# An antibody Fv against acyl carrier protein

The starting design is an antibody Fv whose heavy (VH) and light (VL) domains sit across a largely helical, acidic face of acyl carrier protein. Structures and outcomes here are all model predictions, and experiments might show otherwise.

Target: MTKEEVFNKIADMVADQFSIDRDTIKGDLNFQNDLDADSIDFVEFVLSLESTFGTDISDEDAENIKTIDEAVDYVMSNADNK

Starting design: VH: QVQLQQSGAELVKPGASVKLSCKASGYTSSVALIYWVKQRPGQGLEWIGEILTVNDKTNFNEKFKSKATLTVDKSSSTAYMQLSSLTSEDSAVYYCTRYDGVYYWGQGTLVTVSA VL: DIQMTQSPASLSVSVGETVTITCRASENIGKRLAWYQQKQGKSPQLLVYAADKLADGVPSRFSGSGSGTQYSLKINSLQSEDFGSYYCQHFGNNTGTFGGGTKLEIK

A model of the two together, with the target as the first chain:
Amino acid sequence: MTKEEVFNKIADMVADQFSIDRDTIKGDLNFQNDLDADSIDFVEFVLSLESTFGTDISDEDAENIKTIDEAVDYVMSNADNK
Amino acid sequence: QVQLQQSGAELVKPGASVKLSCKASGYTSSVALIYWVKQRPGQGLEWIGEILTVNDKTNFNEKFKSKATLTVDKSSSTAYMQLSSLTSEDSAVYYCTRYDGVYYWGQGTLVTVSA
Amino acid sequence: DIQMTQSPASLSVSVGETVTITCRASENIGKRLAWYQQKQGKSPQLLVYAADKLADGVPSRFSGSGSGTQYSLKINSLQSEDFGSYYCQHFGNNTGTFGGGTKLEIK
């Protein structure tokens, strides 16, 4: 998958989970600061990433995923064979 | 599946502290929300607080904020709750729970505070 | 802080009857509500999650419903093994508040 395809897929996931307008989602959107995400929201988001892209996300990697761009970068570096 | 094993029963004196453990075994996602529940004999369930395993962020019921301290040892997949300044009001069964897309409950740990 | 008001506190009912237990949240909780059954001396067991989804292995005589601030657990055709305590729980908004519980006694 291209970086743009991964971005679009993650942005669609975020729009669905948080019930926000897909058109407002930018790469710098911060889950904690911009979405009022609680601890359950974050767990569910990480689980959705693992399921969608076929990867297990370590605690260390998950801690570094604070924006959509960071989630995209993780997927581009660590997802299954593309 | 995940299994939660809690530490054994505790008999402690008023004013002491106790540290309870909750070990997760089986295949686990590294991202989970762990929370603790108190149940006094013949009473209902009370939510104490939670800890997010990824960054150790905690949230507490205000009633327990000065009573309980939550930690996680990621290398051993073990969560801990320390209860301080124990009184007879702290005598209860304490449950750990884990949410990682599925809800898991430990078997409970009985704490008895006796002079 | 979200408060969960559960009613009734206790019920004495006969086998075969239909029972409804209710929980009211102090604010809209978006179906982030679970129901538990607890038998004496045992850990709570999940019955319903997401307000209306039955947990695996739970008999179909149990059902959950509700939205917003009002939620219910219904037990159709009560069986003798259904006695015990029942709790609702809201798990979200960085809290995990339980209702006060309902003790169900079979008579």

Numbering runs sequentially along each chain, not by an antibody scheme. Binder residues are marked VH or VL, and unmarked residues are the target's.

VH Val31, VH Leu33, VH Val54 and VH Tyr99 cover a hydrophobic stretch comprising Ile40, Phe42, Val43 and Val46. To one side, VH Ser30 meets the segment from Ile57 to Asp59. To the other, the VL loops meet the region from Asp38 to Asp41. Each candidate is built on the baseline, the best design so far, and compared with it.

## CDR-H1 and the light-chain contacts

The first candidate is VH p.Ser30Leu + VL p.Arg32Trp. The serine hydrogen-bonds to Asp59 and the Ile57 backbone and rests against Ser58, while the arginine forms salt bridges with Asp38 and Asp41. The prediction is no gain and no loss, so the baseline stays. The leucine only grazes the target, but the tryptophan lies against Ile40 and Glu44, and VH Thr53 gains a hydrogen bond to Asp59. These new contacts may offset the lost polar ones.

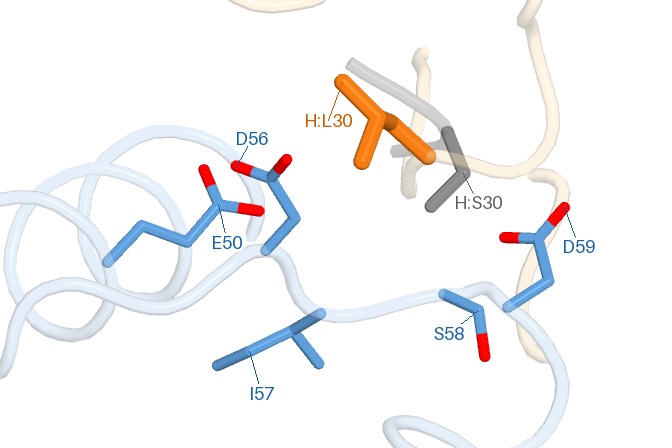
VH p.Ser30Leu beside target Glu50 and Asp56 to Asp59, with the old side chain gray, the new one orange and the target's residues blue. Each close-up shows one of several predicted models, with close polar atoms joined by dashes; the text counts only contacts that most of the models share.

VH p.Ser30His replaces the same serine, with its bonds to Ile57 and Asp59, on its own. Relative to the baseline, it is predicted to bind better, and it is carried forward. The histidine hydrogen-bonds to Asp56, while VH Ser29 gains a bond to Glu50 and VH Thr53 one to Asp59. A longer hydrogen-bond donor plausibly helps the loop engage this acidic edge.

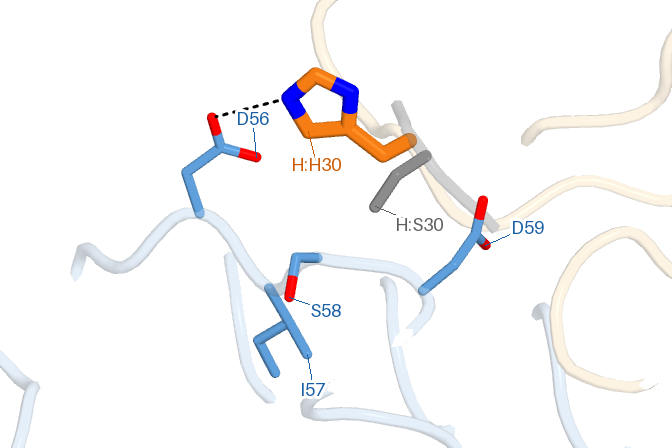
VH p.Ser30His beside target Asp56, Ile57, Ser58 and Asp59.

VH p.Ser29Asp + VL p.Phe91Asp replaces the serine now bonded to Glu50 and a phenylalanine lying against Ile40. The variant shows essentially unchanged binding in the model and is not adopted. VH Asp29 touches Ser58 and bonds to the Asp59 backbone, VL Asp91 still meets Ile40, and VH His30 switches from Asp56 to Glu50. The rearrangement may compensate for adding negative charge near an acidic surface.

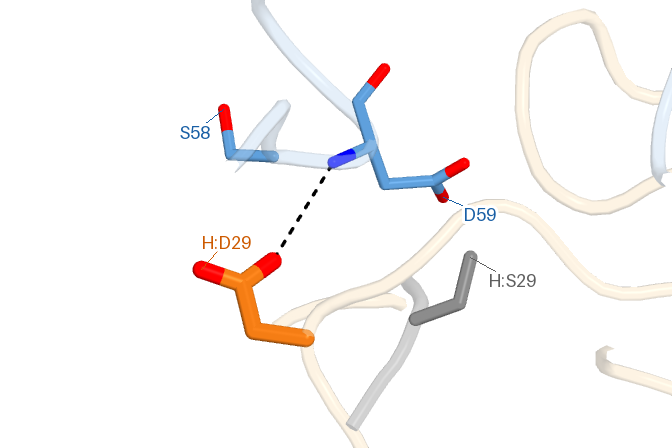
VH p.Ser29Asp near target Ser58 and Asp59, with the old binder laid onto the new pose.

VH p.His30Tyr exchanges the histidine bonded to Asp56 for a larger ring. Placed in the baseline, it shifts predicted binding unfavorably and is set aside. The tyrosine rests on Ser58 without that hydrogen bond, which suggests that its hydroxyl is poorly placed to stand in for the imidazole.

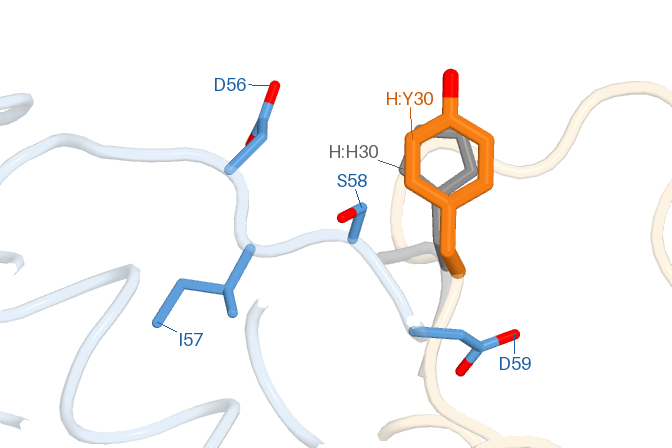
VH p.His30Tyr with target Asp56 to Asp59.

VL p.Phe91Tyr adds a hydroxyl to the ring against Ile40. The model finds neither gain nor loss, and the phenylalanine stays. Tyrosine makes the same contact, and VH Glu50 regains a hydrogen bond to Ser39 that the starting design has. The hydroxyl seems tolerated but finds no target partner.

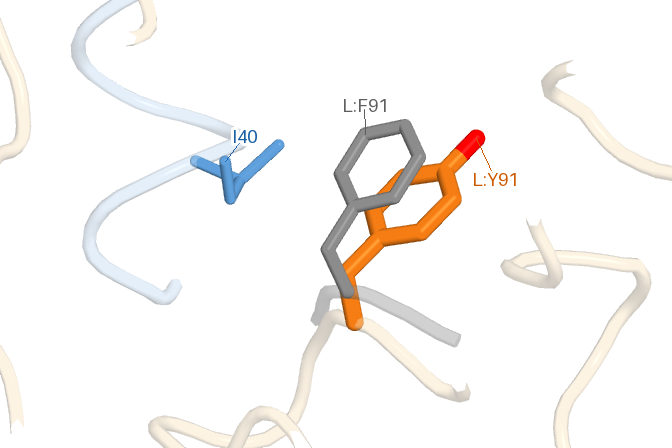
VL p.Phe91Tyr next to target Ile40.

VH p.His30Tyr + VL p.Asn94Ser alters the histidine bonded to Asp56 and an asparagine that, in this baseline, only brushes Asp38 and Ser39. The pair is predicted to bind worse and is dropped. The tyrosine again settles on Ser58, and the serine just reaches Asp38. Since the tyrosine is unfavorable alone, it could account for the result.

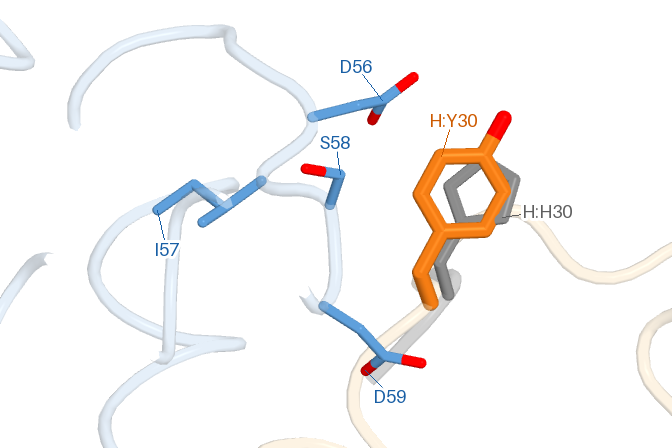
VH p.His30Tyr, from the paired candidate, beside target Asp56 to Asp59.

## The heavy-chain loops over the helices

VH p.Val31Leu + VH p.Tyr99Gln changes the middle of the interface. The valine contacts Val43, Val46 and Asp59, while the tyrosine covers Ile40, Val43 and Glu44 and hydrogen-bonds to the last. The variant shows greatly reduced predicted binding and is discarded. The model cannot place it reliably, so its contacts are unknown. Crowding by leucine, loss of the aromatic surface, or both could be responsible.

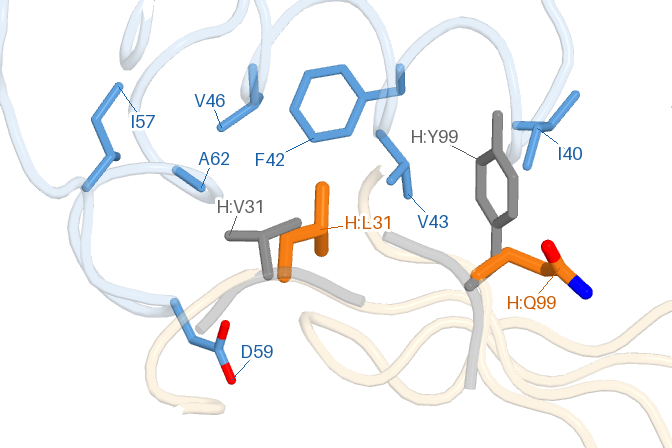
VH p.Val31Leu + VH p.Tyr99Gln with target residues including Ile40, Phe42, Val43 and Val46.

In VH p.Val54Lys + VL p.Arg32His, the valine sits against Phe42, Ala62 and Glu63. The arginine, in this baseline, pairs with Asp38, Asp41 and Glu44 and touches Ile40. Together the replacements shift computed binding sharply for the worse, and neither is kept. Lysine retains the valine's neighbors but forms no salt bridge, and histidine has no lasting contact. Lost charge pairing is a likely cost, though a charge beside Phe42 may also hurt.

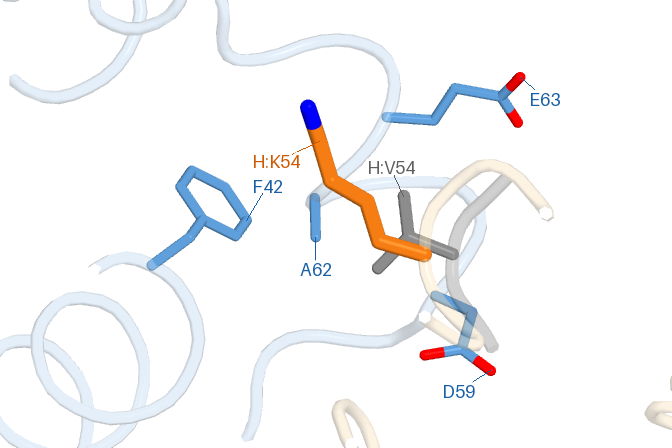
VH p.Val54Lys among target Phe42, Asp59, Ala62 and Glu63.

VH p.Ala32Ile enlarges a residue that only skims Val43. It is predicted to bind worse and is dropped. Isoleucine makes no better contact, and the bonds from VH Ser29 to Glu50 and VH His30 to Asp56 disappear, although VH Lys74 gains a salt bridge with Asp59. The bulk probably disturbs CDR-H1.

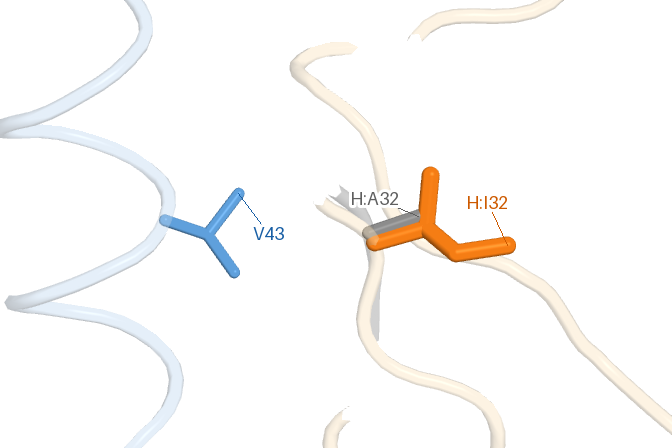
VH p.Ala32Ile near target Val43.

VH p.His30Ile + VH p.Leu33Tyr replaces the histidine bonded to Asp56 and the leucine lying on Ser39 and Ile40. Relative to the baseline, it is expected to bind far worse and is rejected. No dependable pose emerges. Isoleucine lacks a side-chain hydrogen-bond donor and tyrosine may be too large for the leucine's place, but their effects cannot be separated.

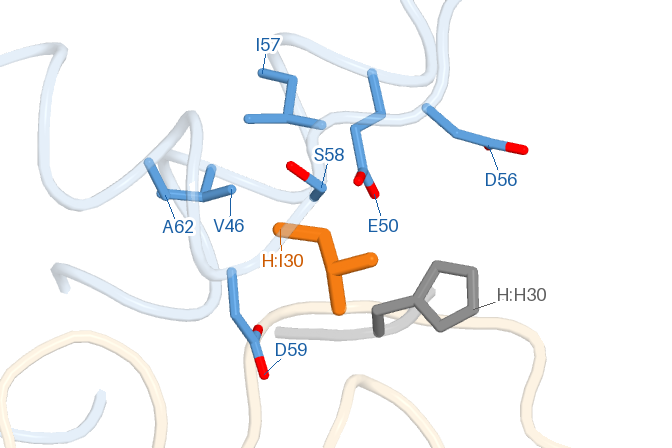
VH p.His30Ile with target residues including Glu50 and Asp56 to Asp59.

VH p.Ala32Val makes a smaller addition to the alanine near Val43. It shows reduced binding in the model, so alanine stays. Valine hardly reaches Val43 either, and VH Ser29 again loses its bond to Glu50. Both results suggest that a branched side chain here unsettles the loop without adding useful packing.

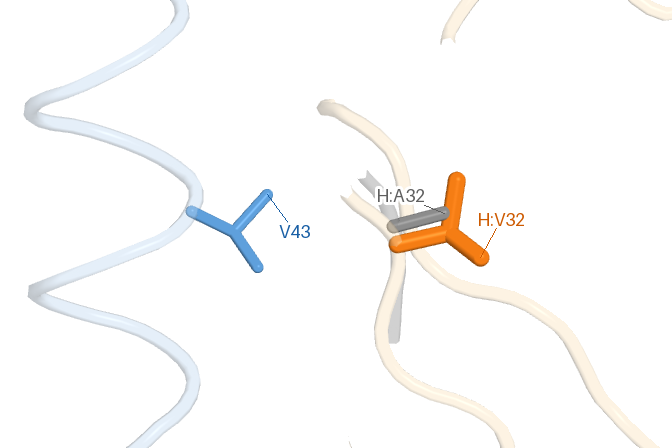
VH p.Ala32Val near target Val43.

## Around the acidic rim

VH p.Ser29Lys + VH p.Thr53Pro removes the hydroxyls bonded to Glu50 and Asp59, respectively. Placed in the baseline, the pair shifts predicted binding favorably, and both are carried forward. The lysine lies along Leu47, the proline barely meets Asp59, and VH Val54 regains contact with Asp59, while VH His30 lets go of Asp56. Added positive charge or a stiffer CDR-H2 may outweigh the lost bonds, but neither replacement is tested alone.

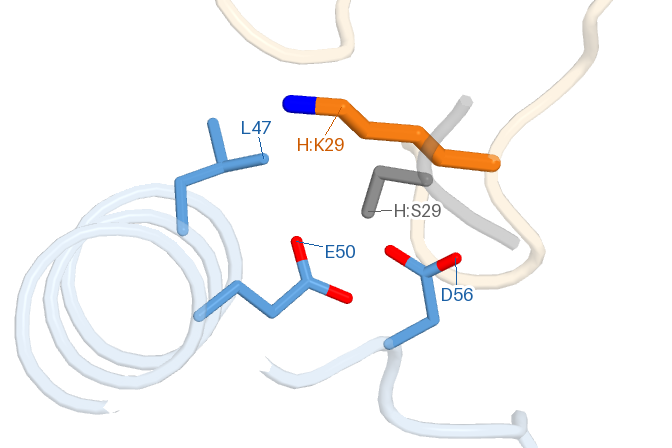
VH p.Ser29Lys near target Leu47, Glu50 and Asp56.

VH p.Asp100Ser + VL p.Phe91His changes an aspartate at the fringe of Val43 and Leu47, and the phenylalanine against Ile40. The variant is predicted to bind better and becomes the baseline. The serine only grazes Leu47, VL His91 keeps the Ile40 contact, and VH His30 now rests on Leu47 and bonds to Glu50. Removing a negative charge may ease repulsion from the target, though the credit belongs to the pair.

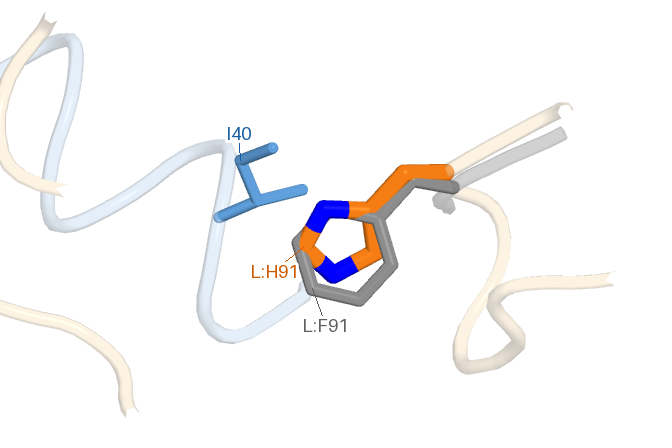
VL p.Phe91His next to target Ile40.

VH p.Val31Ala + VH p.Leu52Lys replaces the valine on Val43 and Val46 and a leucine against Ser39. Relative to the baseline, it is predicted to bind far worse and is not kept. The pose shifts: the lysine forms a salt bridge with Glu63, but the alanine only brushes Asp59, and VH Val54 leaves Phe42 and Ala62. The new ion pair apparently cannot repay the lost hydrophobic packing.

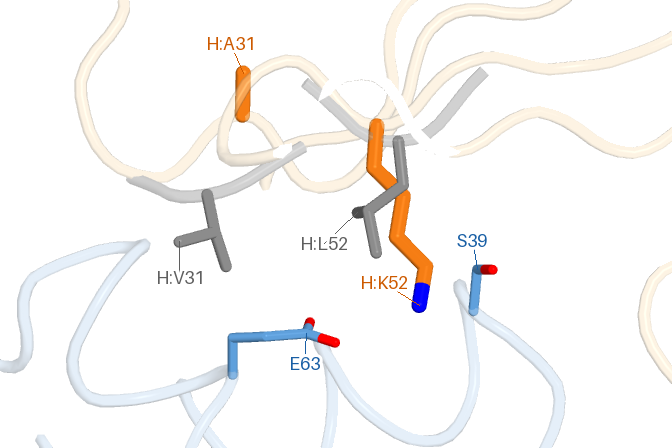
VH p.Val31Ala + VH p.Leu52Lys with target Ser39 and Glu63, the old binder laid onto the new pose.

VH p.Ser100Tyr + VL p.Arg32Tyr replaces the serine near Leu47 and the arginine now paired with Asp41 and Glu44. The variant shows reduced predicted binding, and the baseline stands. VH Tyr100 covers Leu47 and bonds to Glu50, but VH His30 loses Leu47 and VH Val31 loses Val43. VL Tyr32 scarcely reaches Asp41. The lost salt bridges and displaced packing probably outweigh the new contacts.

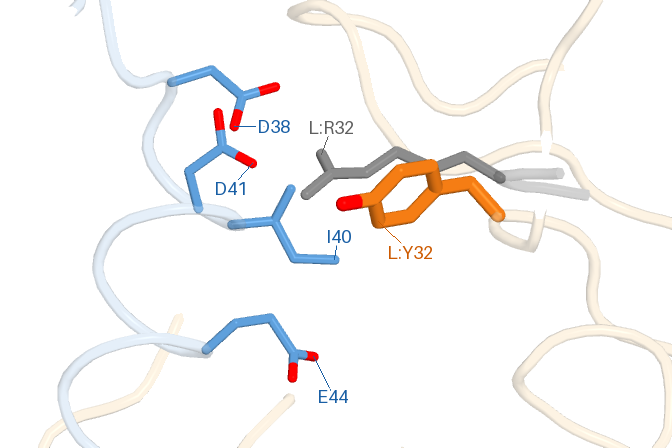
VL p.Arg32Tyr near target Asp38, Ile40, Asp41 and Glu44.

## The assembled interface

The best design carries VH p.Ser29Lys + VH p.Ser30His + VH p.Thr53Pro + VH p.Asp100Ser + VL p.Phe91His. It is predicted to bind far better than the start, with a confidently modelled interface in which VH Tyr27 and VH Lys29 both engage Asp56.

Final design: VH: QVQLQQSGAELVKPGASVKLSCKASGYTKHVALIYWVKQRPGQGLEWIGEILPVNDKTNFNEKFKSKATLTVDKSSSTAYMQLSSLTSEDSAVYYCTRYSGVYYWGQGTLVTVSA VL: DIQMTQSPASLSVSVGETVTITCRASENIGKRLAWYQQKQGKSPQLLVYAADKLADGVPSRFSGSGSGTQYSLKINSLQSEDFGSYYCQHHGNNTGTFGGGTKLEIK

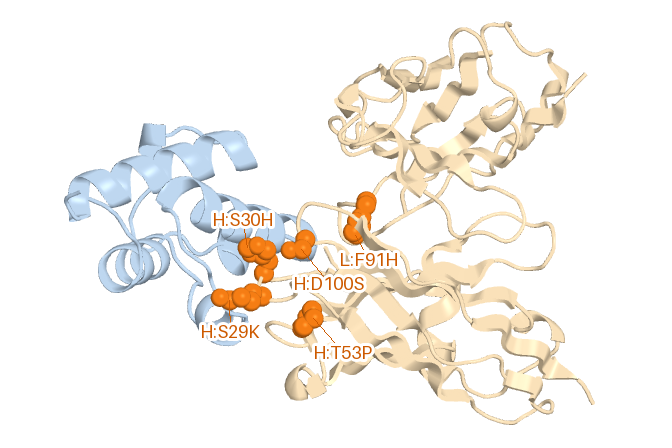
The whole final complex, with the target pale blue, the binder pale orange and the side chains that differ from the start as orange spheres.

The predictions favor a close-fitting hydrophobic center. VH Val31 covers Val43 and Val46, VH Leu33 and VH Leu52 meet Ser39, VH Val54 sits on Phe42 and Ala62, and VH Tyr99 spans Ile40, Val43 and Glu44. Every candidate that alters this group fares far worse in the model, though always with two replacements at once.

Around that center, the predictions favor positive charges and hydrogen-bond donors: lysine at VH 29 for Asp56, histidine at VH 30 for Glu50, and arginine at VL 32 for Asp41 and Glu44. Tryptophan at VL 32 breaks even in one pairing, so packing may substitute there. Proline at VH 53 and a small neutral residue at VH 100 each belong to a favorable pair, while VL 91 accepts varied side chains against Ile40. The changes to avoid, as modelled, are branched residues at VH 32, tyrosine at VH 30, and new polar contacts that come at the expense of the central packing.